Reshaping a small binder around an epimerase tryptophan

A tryptophan, with its broad aromatic ring, stood out among the valines, threonines and glycines of a site on bacterial methylmalonyl-CoA epimerase. Facing it was a helical binder of 88 residues. All structures and binding effects described here were computed, and none was measured in an experiment.

Target: MIKKLEHVGVLVKDFESSVMRFEKTLGLKLADIESVDVQGVTNKVAFFPIGDTEIELIYTTATTGLVADYIRERGEGIHHLAFEVTDIDKYYEELKERGVKFLWDGVVPGSRGTRVFFFAPEEFNGVYVEILEKYD

Starting binder: SLDKLSDKEVRKIFRPQIKEFLKEQKKKGIKKMDKKTLKIVADFLENELMSVFKEERKKNPNLTEEEIKKLGIKAAPFAFLDFLIMTR

Backbone model:
């Protein structure tokens, strides 16, 4: 059962200026920035909590792959919606039995004690939808 | 043309590359991955690499086995970063 919209991920091409706009123009509080480098390719994520939900600004230097393709074909903007559920394993298995398509086959660990999966974007009009469950 | 690799044969090229890549990432601790998660990630990476290969084959129908090997090595970090974005 869906409990809430847990966060929205937004792709941006210029990380520093985008963080400034969300912080200064919207008056949101920047809670954290995470950065990951894999063989010279860098992802950065800025977190803006808003009540019980969160905005994530996502930046990558990747030139190929799903995220890079998304930016090239659709530009900057909302990339994914994330919903919190209870009993994610049961939720996943019931959808799988119905023939629903996913980005990968299974529930995997996410950050900060979560477990997650993604629907294939074809399931929701090209919108990426994430399902997560928090443990603790 | 006679040496054109099937999708199944290309997957067999990518799988050991993905396995070695993920072994390295696990050692670095970028993401905690147990055996079940590693299998899921490997399958995800394999599908992304196949997508990259199929797009490249449209541009270059005569990809050699060596070019396919280089493509897999180059693409694996990008596919893994997609997984990291999706599982943050």
């Amino acid at each position: 059962m869906i409990k809430k919209l847990e966060h929205v991920g937004v792709l941006v091409k210029d990380f520093e200026s985008s963080v400034m706009r969300f912080e200064k123009t919207l008056g949101l509080k920047l809670a954290d920035i995470e950065s990951v480098d894999v063989q010279g390719v860098t992802n950065k994520v800025a977190f803006f909590p808003i009540g019980d939900t969160e905005i994530e600004l996502i930046y990558t230097t990747a030139t190929t792959g799903l995220v890079a393709d998304y930016i090239r074909e659709r530009g900057e903007g909302i990339h994914h919606l994330a919903f919190e559920v209870t009993d994610i394993d049961k939720y996943y298995e019931e959808l799988k039995e119905r023939g629903v398509k996913f980005l990968w086959d299974g529930v995997v660990p996410g950050s900060r004690g979560t477990r997650v999966f993604f629907f294939a974007p074809e399931e929701f009009n090209g919108v990426y939808v994430e399902i997560l469950e928090k443990y603790d | 043309s006679l040496d054109k690799l099937s999708d199944k044969e290309v997957r067999k090229i990518f799988r050991p590359q993905i396995k070695e890549f993920l072994k390295e990432q696990k050692k670095k601790g970028i993401k905690k991955m147990d055996k079940k998660t590693l299998k899921i990630v490997a399958d995800f990476l394999e599908n992304e690499l196949m997508s990259v290969f199929k797009e490249e084959r449209k541009k270059n129908p005569n990809l050699t086995e060596e070019e396919i090997k280089k493509l897999g090595i180059k693409a694996a970090p990008f596919a893994f970063l997609d997984f990291l974005i999706m599982t943050r």

The binder's second and third helices met that tryptophan, the target's W104. Each step altered the best design so far and was compared with it.

Upon F80E, the complex was predicted to form less readily. The phenylalanine, in the third helix, had rested against the target's V38. Glutamate only grazed that valine, and the binder's F21 lost touch with it too. A charged group was probably a poor cover for this nonpolar spot.

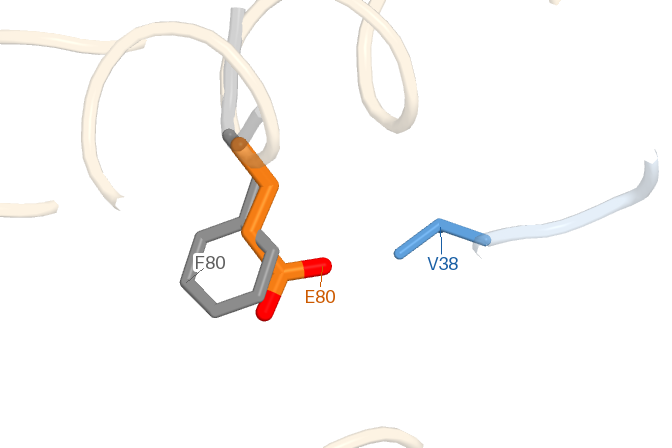
F80E beside the target's V38, with the old side chain gray, the new one orange and target residues blue. Dashes in these pictures mark polar contacts in a single prediction; the discussion ignores those that don't recur across predictions.

With D82I and R88K, the modelled hold on the target loosened sharply. D82, in the third helix, had hydrogen-bonded to the backbone of the target's L66 and V67, which an isoleucine side chain cannot do. At the binder's tail, lysine traded arginine's salt bridge to the target's E56 for one to E34 and lost the bonds to S111. Either replacement could have contributed.

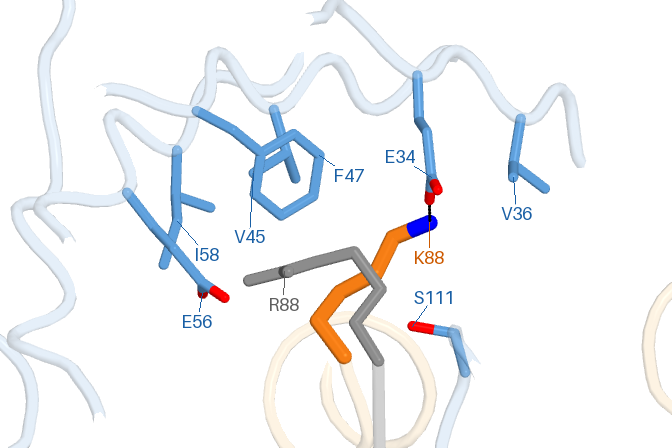
R88K with the target's E34, V45, E56 and S111.

Judged against the best design so far, M86I with R88M conferred diminished predicted binding. M86, in the third helix, had reached the target's H79, L103, W104, F118 and Y128, whereas the shorter, branched isoleucine kept only W104 and F118. Methionine at the tail gave up the salt bridge. Shallower filling of the pocket was a plausible cause, though the pairing left this unproven.

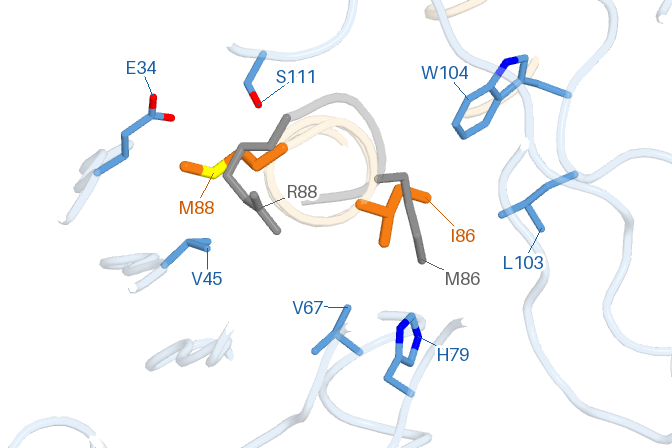
M86I and R88M with the target's E34, V45, H79, L103 and W104.

When P77R and R88W went into the binder, computed affinity held about level. In the third helix, arginine replaced proline's nonpolar contact with the target's Q39 by a hydrogen bond to its backbone. Tryptophan spread over the target's E34 to V36 and N43 to V45, but lacked the salt bridge. The broader contact brought no net gain, and neither replacement was kept.

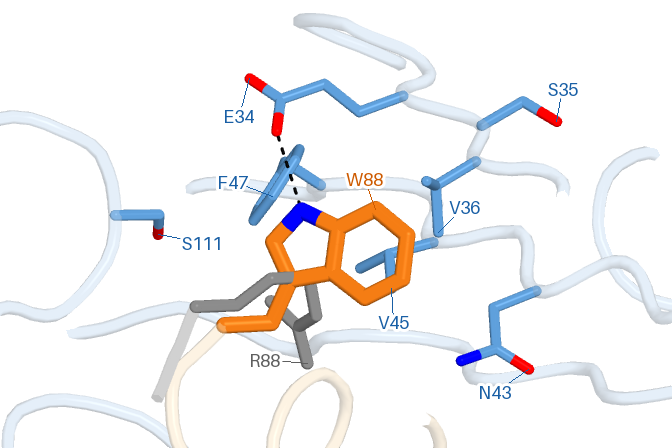
R88W with the target's E34, S35, V36, N43 and V45.

Relative to the best design so far, R88H left the predicted association much as it was. Histidine hydrogen-bonded to the target's E34 and leaned on V45 and F47, giving up the links to E56 and S111. Because this replacement came alone, it suggested that arginine's salt bridge was dispensable.

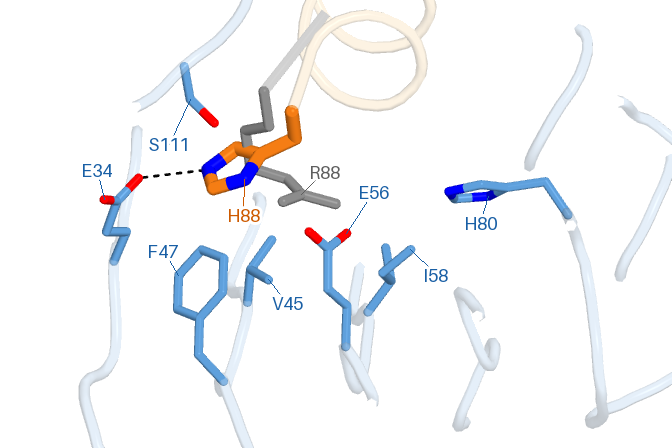
R88H with the target's E34, V45, F47, E56 and S111.

Upon R88S, the modelled complex formed more readily. Serine shed arginine's salt bridge and hydrogen bonds and merely brushed the target's H7, V45, E56, S111 and E130. The contacts did not explain the gain, although a small polar residue may be easier to accommodate here. This became the best design so far.

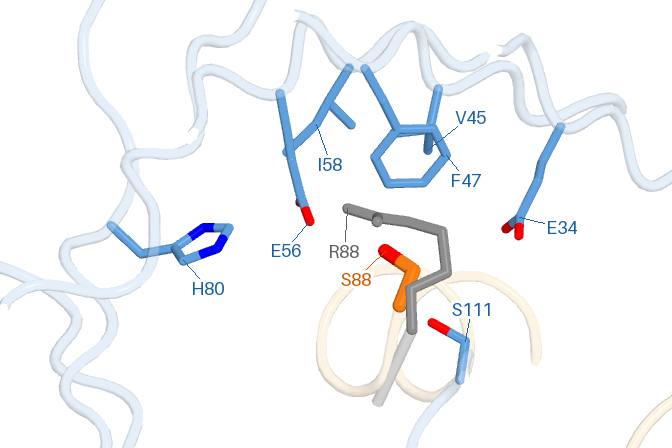
R88S with the target's V45, E56 and S111.

With K32H, the binder's predicted hold was essentially unchanged. Lysine and histidine alike, in a binder loop, only skimmed the target's P109, so there was probably little to gain or lose. Lysine stayed.

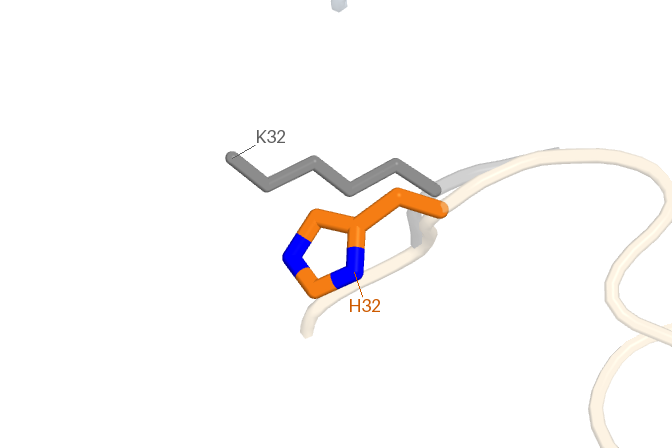
K32H, with no target residue near enough to be drawn.

Against the best design so far, L81Q conferred no clear change in computed binding. Leucine, in the third helix, had nestled among the target's V38, V41 and N43. Glutamine kept those contacts and added hydrogen bonds to N43 and to the backbone of V36 and V41. Those bonds may only have repaid the cost of taking an amide out of water, and leucine was retained.

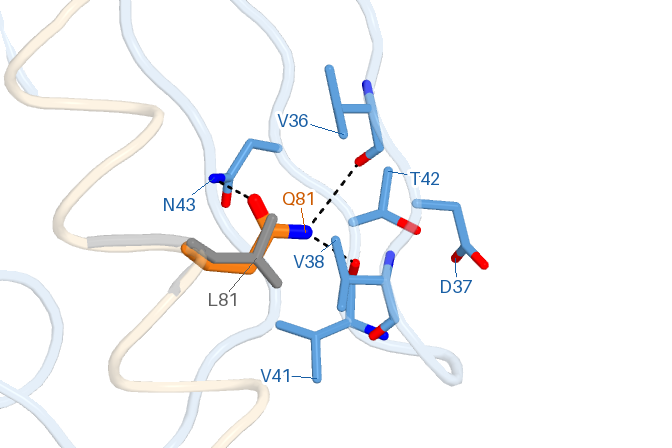
L81Q with the target's V36, V38, V41 and N43.

When E48V was put into the second helix, expected affinity stayed about the same. Valine lay against the target's L66 as glutamate had, while the binder's M86 lost its contact with that leucine. A more hydrophobic neighbour for L66 offered no evident advantage, and it was not adopted.

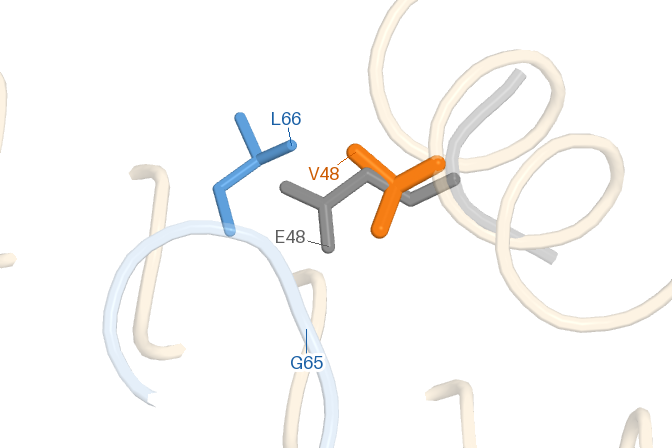
E48V with the target's G65 and L66.

M86L did not appreciably alter the predicted association. Leucine kept methionine's contacts with the target's L103, W104 and F118 but no longer reached L66 or H79, and the binder's F44 parted from L103. Some loss of reach was apparently tolerable. Leucine retained L103 where isoleucine had not, hinting that shape mattered, and methionine stayed in place.

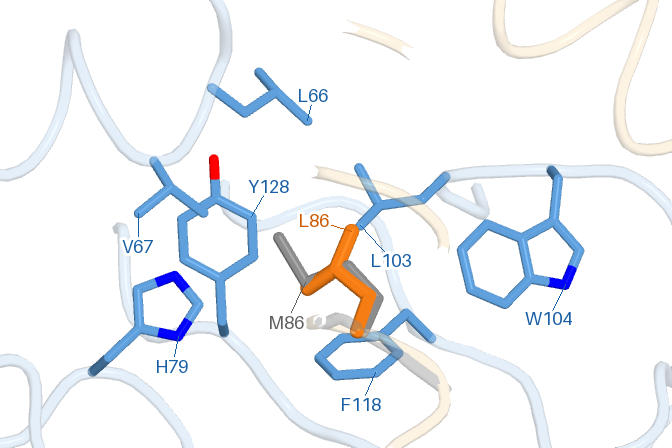
M86L with the target's L66, H79, L103, W104 and F118.

Upon F21Y and L81N, the complex was predicted to form about as readily. In the first helix, tyrosine exchanged contact with the target's V38 for a hydrogen bond to Q39. Asparagine also left V38, but still touched the target's V41 and bonded to N43. Polar gains may have offset nonpolar losses, and the pair was set aside.

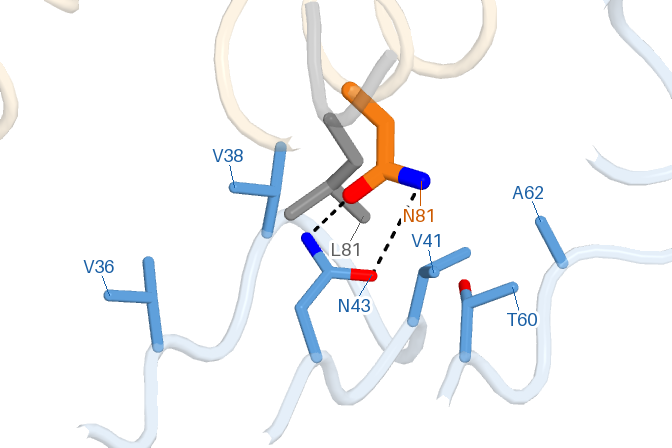
L81N with the target's V38, V41 and N43.

With F78N and F83M, both in the third helix, the modelled hold tightened. F78 had lain across the target's V41, A62 and T64. Asparagine kept A62 and hydrogen-bonded to the backbone of T63 and T64, a natural role for an amide beside a loop. Methionine preserved phenylalanine's contacts with the target's W104 and V108. Elsewhere, the binder's F21, V52 and P77 gained contact with the target's Q39, T64 and V38, respectively. Neither replacement could be credited alone, and both joined R88S in the best design so far.

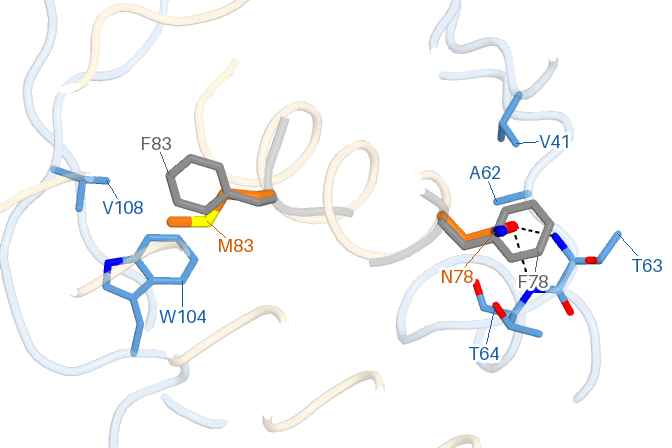
F78N and F83M with the target's A62, T63, T64, W104 and V108.

Compared with that design, T37V with T87I conferred diminished predicted binding. In the second helix, valine kept the target's P109 but lost V108. At the end of the third, isoleucine kept threonine's contacts with the target's W104, V116 and S111 and added G110. Both replacements removed a hydroxyl group, but the modest contact changes gave no clear explanation.

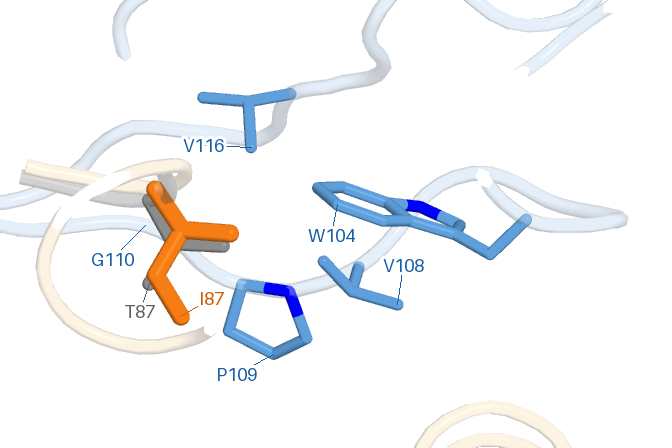
T87I with the target's W104, G110 and V116.

When I40P and L81N went in, computed affinity fell steeply. I40, in the second helix, had fitted against the target's W104, D105, G106 and V108. Proline, which tends to disrupt helices, touched only P109, and the binder's K31 lost its hydrogen bond to that residue's backbone. Asparagine again kept just the target's V41 and N43. Since L81N had been tolerated in an earlier pairing, I40P was the likelier cause.

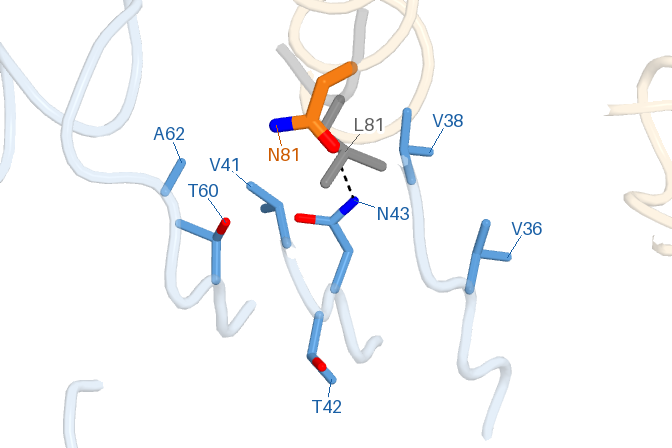
L81N with the target's V36, V38, V41 and N43.

Relative to the best design so far, I40M with P77K greatly weakened the predicted association. Methionine met the target's V108 and P109 but abandoned W104 through G106, and the binder shifted, again breaking K31's hydrogen bond. Lysine kept only the target's Q39, where proline had also touched V38 and V41. Both replacements of I40 thus lost the same patch, suggesting that isoleucine helped seat the helix, though neither was tested alone.

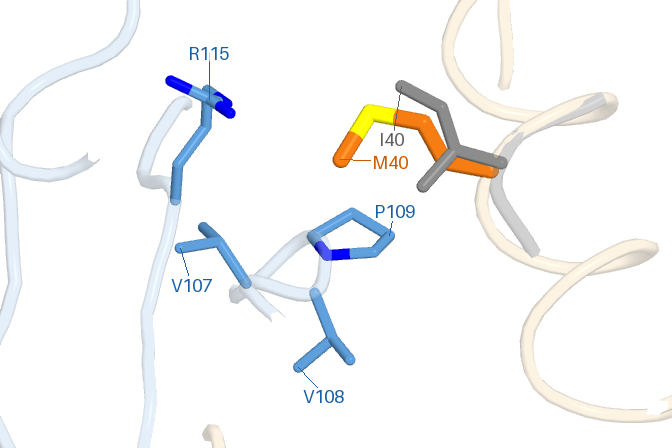
I40M with the target's V107, V108, P109 and R115, the old binder laid onto the new pose.

Upon I73L and L84H, both in the third helix, the modelled complex formed about as readily. Leucine, like isoleucine, scarcely reached the target's Q39. Histidine drew closer to the target's V36 and N43 than L84 had and hydrogen-bonded to N43. As with L81Q, an added bond there yielded no clear benefit, and the pair was not kept.

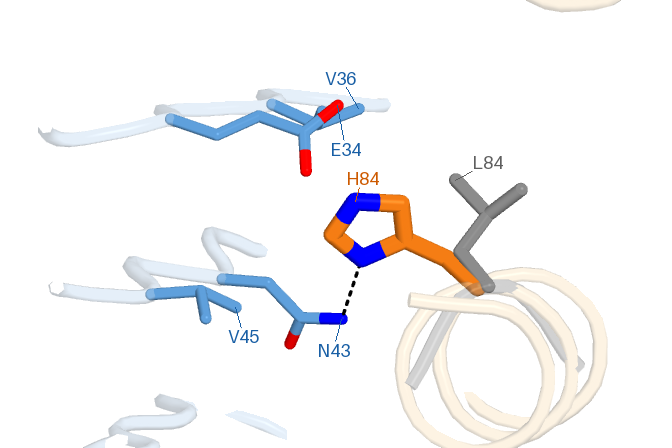
L84H with the target's V36 and N43.

The best design overall carried F78N, F83M and R88S. It was predicted to bind better than the start, with a confidently modelled interface in which the binder's S88 hydrogen-bonded to the target's E56.

Final binder: SLDKLSDKEVRKIFRPQIKEFLKEQKKKGIKKMDKKTLKIVADFLENELMSVFKEERKKNPNLTEEEIKKLGIKAAPNAFLDMLIMTS

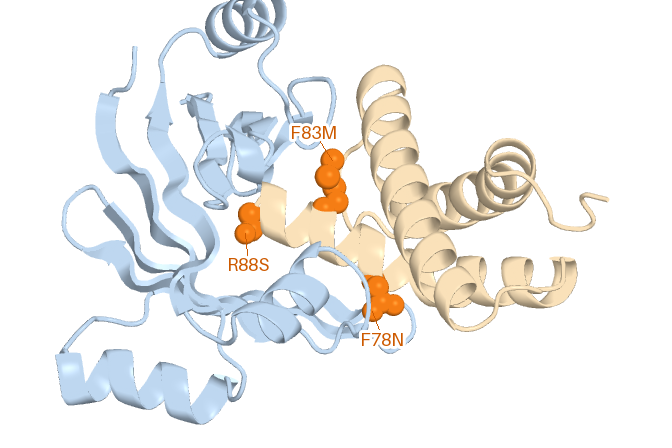
The whole final complex, with the target pale blue, the binder pale orange and the changed side chains as orange spheres.

For this target, the predictions favored nonpolar cover around W104: isoleucine at binder position 40, methionine or leucine at 86, and F44 and M83 alongside. They also favored a hydrophobic residue at 80, facing the target's V38. Polar side chains suited places where they could meet target backbone, with D82 at L66 and V67, and N78, introduced together with M83, at T63 and T64. A small serine did best at 88. Extra hydrogen bonds to the target's N43 offered little. The changes to avoid were glutamate at 80 and, on the less certain evidence of paired replacements, disturbing I40, removing D82, placing isoleucine at 86, or making both T37 and T87 nonpolar.